Side-chain replacements in a nanobody against a heptose phosphatase

A loop phenylalanine lay at the centre of the site modelled on the target, D,D-heptose 1,7-bisphosphate phosphatase from Clostridia. The binder was a nanobody (VHH). Every structure and effect on binding described here was predicted by computation rather than measured.

Target sequence: MQKAVFLDRDGVINDNKMPVNKPEDFIFFPWTFEAIKMLNNAGYPVFVVTNQGGIEMGHLTHEDLKNIHDQMLADFHRQNIFICDIAYCPHFQSKCECRKPAPGMLFKLAKKHHIDLKASYMVGDREVDMDAGRRAGCKTIKIGKPCKNADYTAKNLLDAAKIIISAS

Starting nanobody: QVKLQESGGGLVQPGGSLRLSCASSVPVSSIARMGWYRQAPGKQRELVAGILNDGDTSYADSVKGRFTISRDDAKNTVFLQMNSLTTEDTAVYYCNAYYGRGYLQIAYWGQGTQVTVSS

Computed backbone of the complex, before any changes:
């Protein structure tokens, strides 16, 4: 089974100052491409796990989200940066197994891709990301302020990538 | 889905050469990137050489000028020619491929082949 890195989308890959409901709303952080390329080169498959409760709330559709992710992936492709898969949760208040802090998206990707979660990392900027990662058995990296369920704290995704490569 | 089979490893004296092969179960022309990684005992796996779909190559500093990655689309095979080998090149060498339909690219790995450089 493979080690992997699971990334939250908003606040990790892209700026989250404004809602992302269409492709032109999606703005990469300046360090995103370098960070993910470092993980690819270190032999870590990279996955995205994202809460998209705006779908249940009616702010965007599943097709809108597909268009956002298609553009994000096209931009990565032009830079020779590789994402293995994306899991998202469309729920906000409906009961589900996928919305972080539940670990359902991590379990789904790990089963599909034969990932060793105990040897893998979850990177996020919110406590729900750390809780989801911890419940899945991942090592956890919090971007920004430390929190209870974070094994490491990083300033941004590039700093998180350096931590992963050093600790491995 | 994608199967990668390495061959060509073995024991070689310092200064010698080896050629590693990685056969792919899918056309190599459809693979976004193929690469060779190596892992020495007690060390992390490191990228040694990569080749992109468009033919662009890259190398670790430690192997530049000594190693050459190439591909043969007709044979569905990627090669690593390793010249001027030193004991520091002793490792298990792994073939890697990023492959998928559309923009999602899944990482596939071979089983590895041992290269031992010893006098």
């Amino acid at each position: 089974m493979q080690k992997a890195v699971f990334l939250d989308r908003d606040g990790v890959i892209n700026d989250n100052k404004m809602p992302v409901n269409k492709p032109e709303d999606f703005i990469f952080f300046p360090w995103t491409f370098e960070a993910i390329k470092m993980l690819n080169n270190a032999g870590y498959p990279v996955f995205v796990v994202t809460n998209q409760g705006g779908i249940e709330m009616g702010h965007l559709t599943h097709e809108d989200l597909k268009n956002i992710h298609d553009q994000m992936l096209a931009d990565f492709h032009r830079q020779n940066i590789f994402i293995c898969d994306i899991a998202y949760c469309p729920h906000f208040q409906s009961k589900c197994e996928c919305r972080k802090p539940a670990p359902g998206m991590l379990f789904k990707l790990a089963k599909k891709h034969h990932i060793d979660l105990k040897a893998s990392y979850m990177v996020g900027d919110r406590e729900v990301d750390m809780d989801a990662g911890r419940r899945a058995g991942c090592k956890t990296i919090k971007i920004g302020k430390p929190c209870k369920n974070a094994d490491y704290t990083a300033k941004n995704l590039l700093d998180a990538a350096k931590i992963i490569i050093s600790a491995s | 889905q994608v199967k990668l089979q390495e061959s060509g490893g073995g024991l070689v004296q310092p200064g010698g050469s080896l050629r590693l092969s990685c056969a792919s179960s899918v056309p190599v022309s459809s693979i976004a990137r193929m690469g060779w990684y190596r892992q020495a005992p007690g060390k992390q796996r490191e990228l040694v050489a990569g080749i992109l779909n468009d033919g662009d190559t890259s190398y670790a500093d430690s192997v530049k000028g000594r190693f050459t990655i190439s591909r043969d689309d007709a044979k569905n095979t990627v090669f690593l020619q390793m010249n001027s080998l030193t004991t520091e090149d002793t490792a298990v060498y792994y073939c890697n491929a990023y492959y998928g339909r559309g923009y999602l690219q899944i990482a596939y790995w071979g089983q590895g082949t041992q290269v031992t450089v010893s006098s």

Residues are numbered sequentially along each chain, not by an antibody scheme. At the start, that phenylalanine, Phe82, was surrounded by the binder's Ala32 and Arg33 from CDR1 and Tyr98 and Gln105 from CDR3. CDR3 also reached the target helix bearing Leu73, Ala74 and His77, while the framework met the target around Asn41 and Gly43. Each candidate was made from the best design so far, the incumbent, and compared with it.

1. Glutamate in place of the binder's Leu52, in CDR2, gave far lower predicted affinity. Leucine had rested against target Asn80, whereas glutamate only grazed Lys37, Asn80 and Phe82, and framework Tyr37 lost its packing against target Asn41. The carboxylate probably gave up some hydration without finding a firm partner.

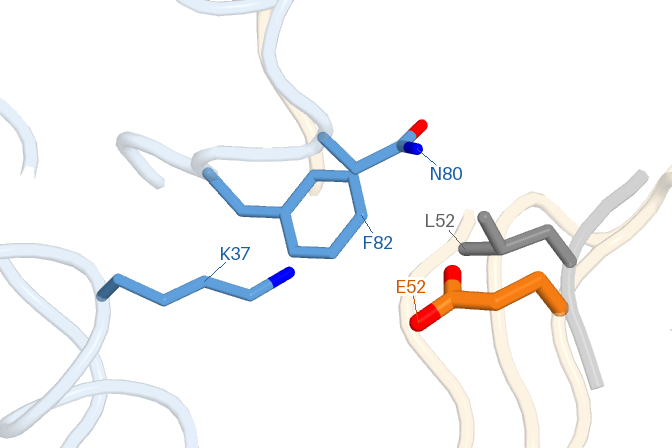
Glutamate (orange) in place of Leu52 (gray), with target Lys37, Asn80 and Phe82 in blue. The close-ups each come from a single predicted structure, whose polar contacts are dashed; a bond that most other predictions lack is treated as absent in the text.

2. With isoleucine in place of Arg33 in CDR1, predicted affinity was far lower. Arginine had hydrogen-bonded to target Asn41 while lying against Phe82. The candidate could not be placed reliably on the target, but a short hydrocarbon side chain could not have supplied that bond.

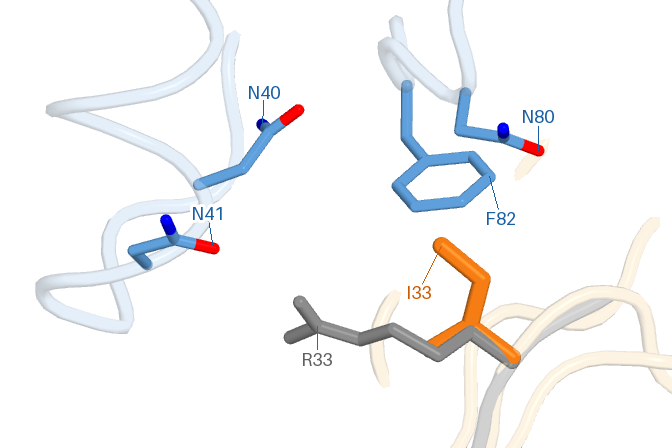
Isoleucine in place of Arg33, overlaid on the incumbent's pose, with target Asn40, Asn41, Asn80 and Phe82.

3. Glutamine in place of Tyr103 in CDR3 lowered predicted affinity sharply. The tyrosine had covered Leu73, Ala74 and His77 on the target helix. No dependable pose emerged with glutamine, which may have been too narrow and flexible to stand in for the phenolic ring.

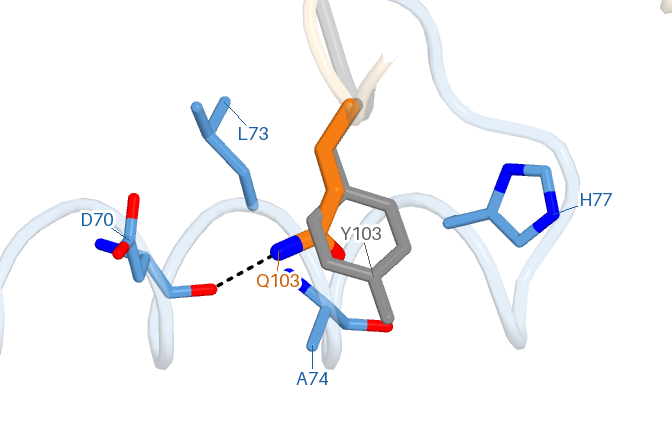
Glutamine in place of Tyr103, beside target Asp70, Leu73, Ala74 and His77.

4. The candidate with leucine in place of Tyr98 in CDR3 had much lower predicted affinity. Tyrosine had packed against target Phe82, and without it the binding geometry was uncertain. Hydrophobicity alone was apparently insufficient here.

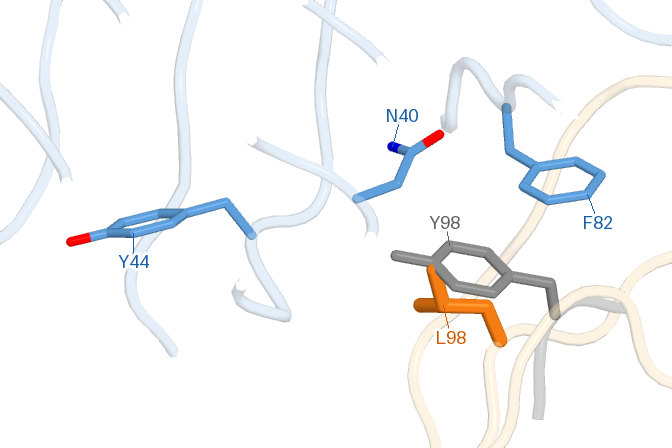
Leucine in place of Tyr98, with target Asn40, Tyr44 and Phe82.

5. Valine in place of Ala107 in CDR3 raised predicted affinity, and this candidate succeeded the starting design as incumbent. Alanine had only brushed target Pro45 and Cys84; valine packed against Pro45, and its backbone hydrogen-bonded to target Gln2. Elsewhere, binder Tyr98 gained a hydrogen bond to the backbone of target Asn40, and binder Ile106 settled against Cys84. The added methyl groups plausibly filled space beside the nonpolar proline ring and helped seat the loop.

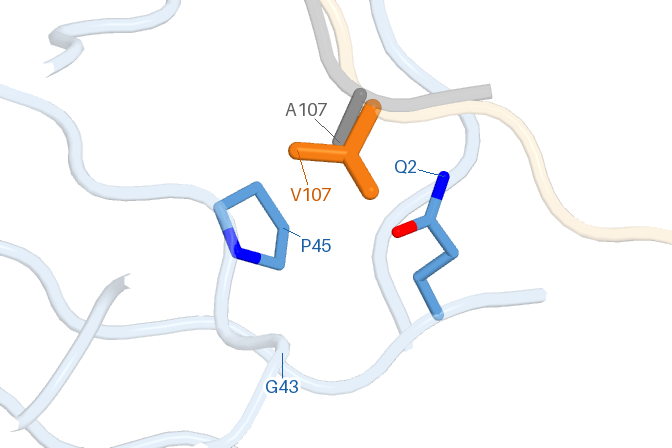
Valine in place of Ala107, near target Gln2, Gly43 and Pro45.

6. When valine stood in place of Ala32 in CDR1, predicted affinity was far lower. Alanine's methyl group had sat directly against target Phe82. A branched side chain may have crowded that ring, although the modelled complex was too uncertain to show it.

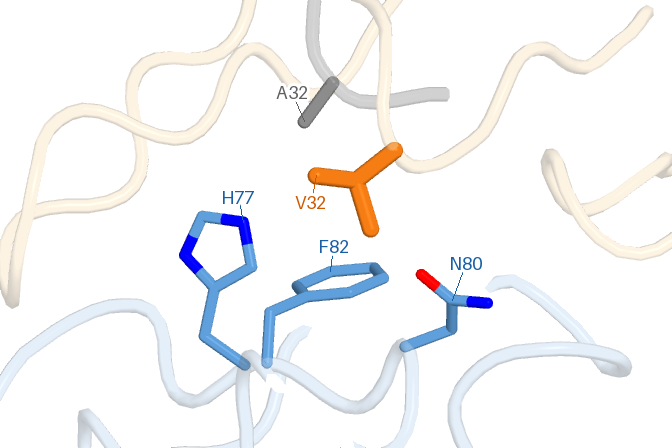
Valine in place of Ala32, with target His77, Asn80 and Phe82.

7. Valine in place of the binder's Tyr98 left predicted affinity far below the incumbent's. By now the tyrosine both touched target Phe82 and bonded to the backbone of Asn40. The candidate had no trustworthy pose, presumably because valine offered neither the ring nor the hydroxyl.

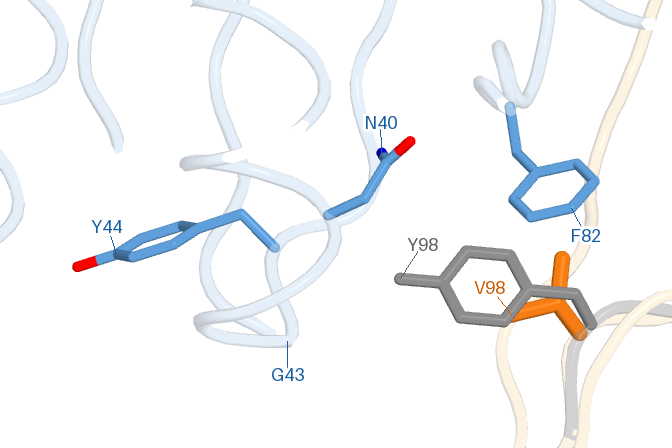
Valine in place of Tyr98, overlaid on the incumbent's pose, with target Asn40, Gly43, Tyr44 and Phe82.

8. Arginine in place of the binder's Leu52 brought a large fall in predicted affinity. It lay against target Asn80 as leucine had, but hydrogen bonds were lost between binder Arg33 and target Asn41, and between binder Tyr37 and the backbone of target Asn40. Taken with the glutamate result, this suggested that a charge of either sign here disturbed the neighbouring interface.

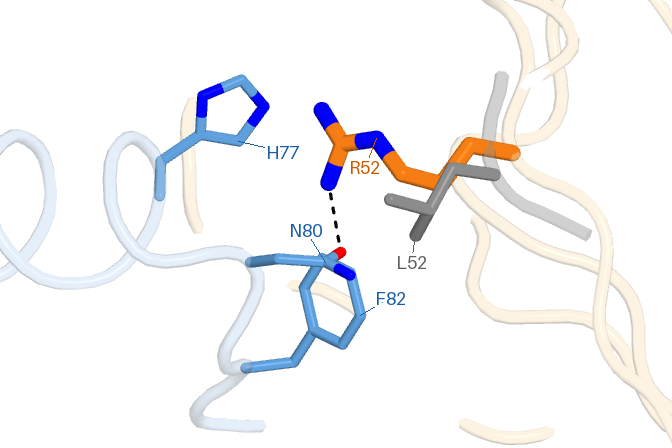
Arginine in place of Leu52, beside target His77, Asn80 and Phe82.

9. With phenylalanine in place of the binder's Tyr103, predicted affinity was much lower. The new ring covered the same target residues, Leu73, Ala74 and His77, so the contacts did not explain the loss. Since glutamine had also fared poorly, the position may have needed ring and hydroxyl together.

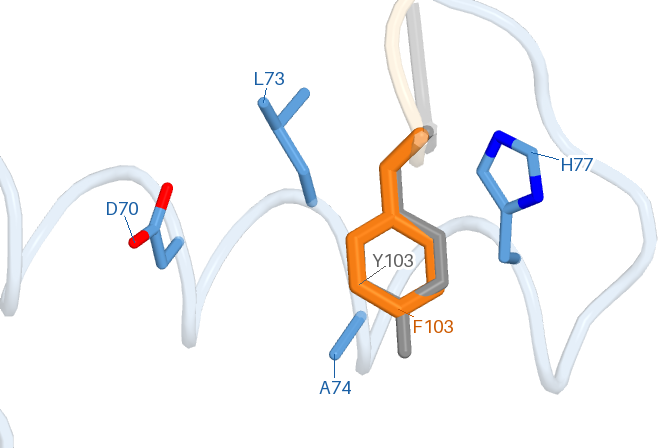
Phenylalanine in place of Tyr103, with target Asp70, Leu73, Ala74 and His77.

10. Glutamine in place of the binder's Arg33 greatly lowered predicted affinity. Arginine had engaged target Asn41 and Phe82, whereas glutamine's contacts could not be established. Glutamine can donate hydrogen bonds, yet like isoleucine it was no substitute, which pointed to arginine's reach, charge or flat guanidinium group as the missing property.

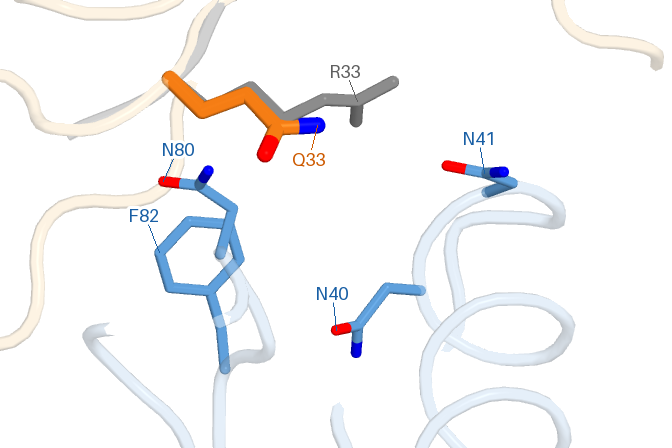
Glutamine in place of Arg33, overlaid on the incumbent's pose, with target Asn40, Asn41, Asn80 and Phe82.

11. Tyrosine in place of Gln105 in CDR3 gave higher predicted affinity and joined Val107 in the incumbent. It retained the packing against target Phe82 and the backbone-to-backbone hydrogen bond with Ile83, and added a hydrogen bond to His77. Binder Leu52 now reached Phe82 as well. These gains apparently outweighed the losses: binder Tyr37 and Gln44 no longer bonded to the target backbone at Asn40 and Ile165, respectively, and binder Ile106 eased away from target Cys84.

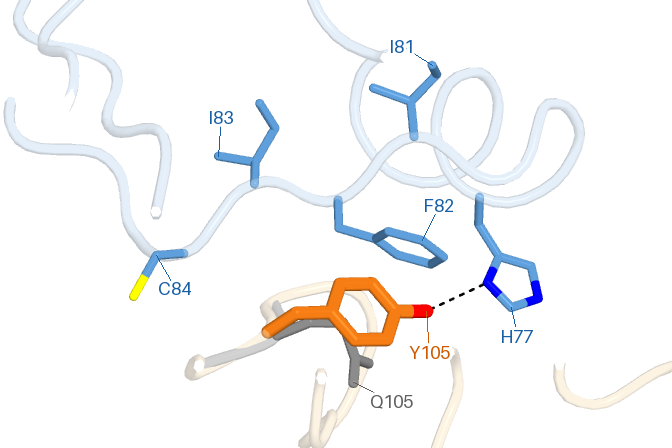
Tyrosine in place of Gln105, with target His77, Ile81, Phe82, Ile83 and Cys84.

12. For leucine in place of the binder's new Tyr105, predicted affinity was lower. The contacts with target Phe82 and Ile83 survived, but the bond to His77 disappeared and the nanobody shifted. Binder Arg33 traded its bond to the side chain of target Asn41 for backbone bonds at Asn40 and Asn41, while binder Tyr37 lost its bond to Asn41 and its contact with target Gly43. Tyrosine's link to the helix may therefore have helped hold the orientation.

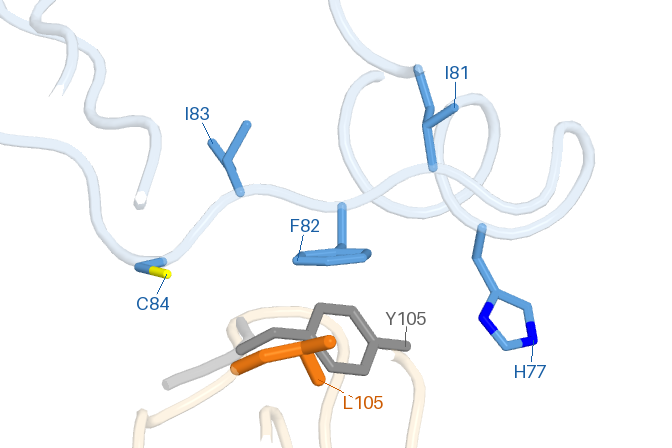
Leucine in place of Tyr105, near target His77, Ile81, Phe82, Ile83 and Cys84.

13. Histidine in place of the binder's Tyr98 lowered predicted affinity. Its ring still met target Phe82, but both the packing and the backbone hydrogen bond at Asn40 were lost, and a bond gained between framework Trp109 and target Gln2 did not compensate. Histidine seemed too short to bridge Phe82 and Asn40, a limitation shared by leucine and valine.

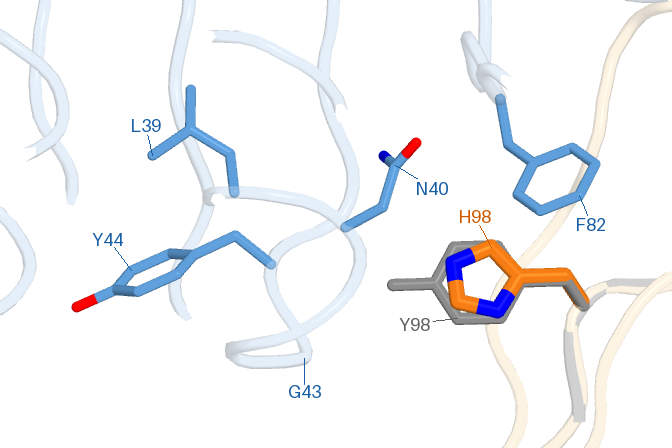
Histidine in place of Tyr98, with target Leu39, Asn40, Gly43, Tyr44 and Phe82.

14. The candidate with leucine in place of Ile106 in CDR3 had lower predicted affinity. Leucine packed against target Cys84, which isoleucine only skimmed, so the contacts offered no reason for the decline. Isoleucine's branching close to the backbone may have better supported the loop's shape.

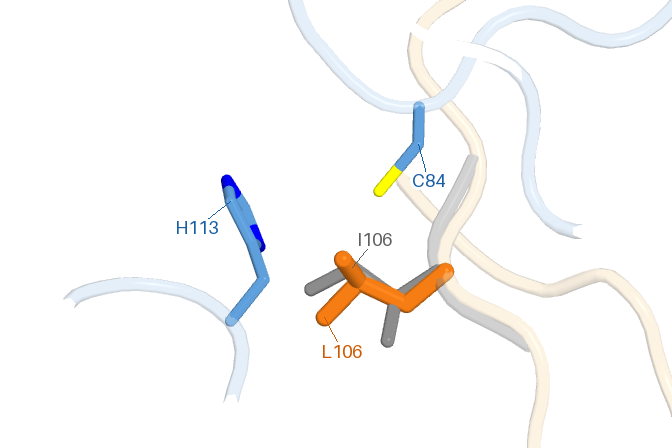
Leucine in place of Ile106, beside target Cys84 and His113.

15. With asparagine in place of Ser58 in CDR2, predicted affinity was higher, and the replacement was kept. Serine had made no consistent contact with the target, and asparagine came only into glancing contact with target Asn41. A longer polar side chain might suit this edge of the site, but so light a touch did not account for the gain.

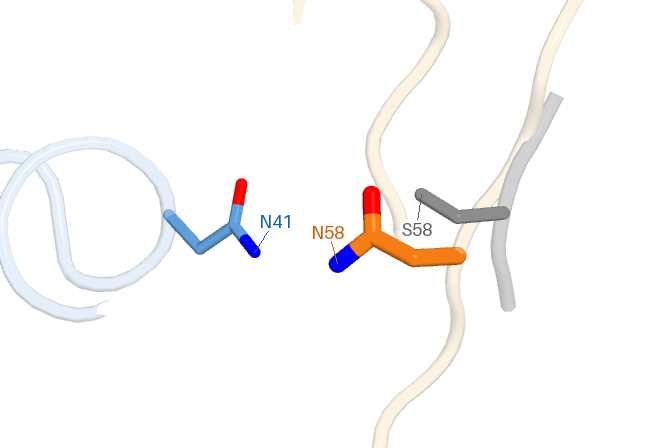
Asparagine in place of Ser58, near target Asn41.

The best design overall combined valine in place of Ala107, tyrosine in place of Gln105 and asparagine in place of Ser58. Its predicted affinity was far higher than that of the starting nanobody, and its interface was modelled with confidence.

Final nanobody: QVKLQESGGGLVQPGGSLRLSCASSVPVSSIARMGWYRQAPGKQRELVAGILNDGDTNYADSVKGRFTISRDDAKNTVFLQMNSLTTEDTAVYYCNAYYGRGYLYIVYWGQGTQVTVSS

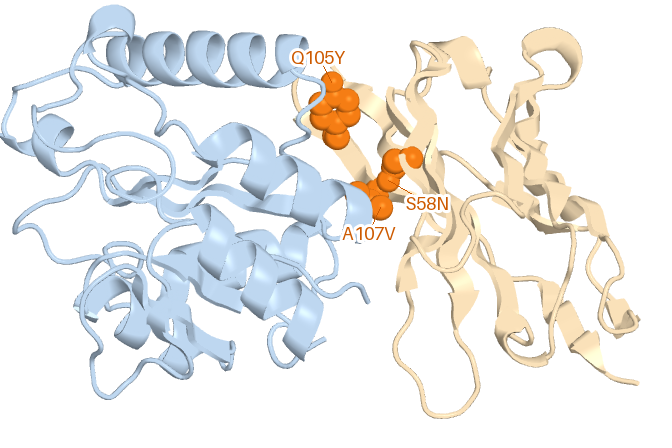
The final complex, with the target in pale blue, the binder in pale orange and the side chains that differ from the start as orange spheres.

Overall, the predictions favored a binder that enclosed target Phe82 with long side chains able to hydrogen-bond nearby. Binder Arg33 reached target Asn41, binder Tyr98 reached the target backbone at Asn40 and Tyr44, and binder Tyr105 reached target His77 while pairing its backbone with Ile83. A small alanine at binder position 32 and an uncharged leucine at 52 completed the enclosure. Further out, the predictions preferred tyrosine at 103 against the target helix, isoleucine at 106, valine at 107 against target Pro45 and, for unclear reasons, asparagine at 58. They disfavored charge at 52, added bulk at 32 and shorter side chains at 33, 98 and 105, along with two seemingly conservative replacements, phenylalanine at 103 and leucine at 106.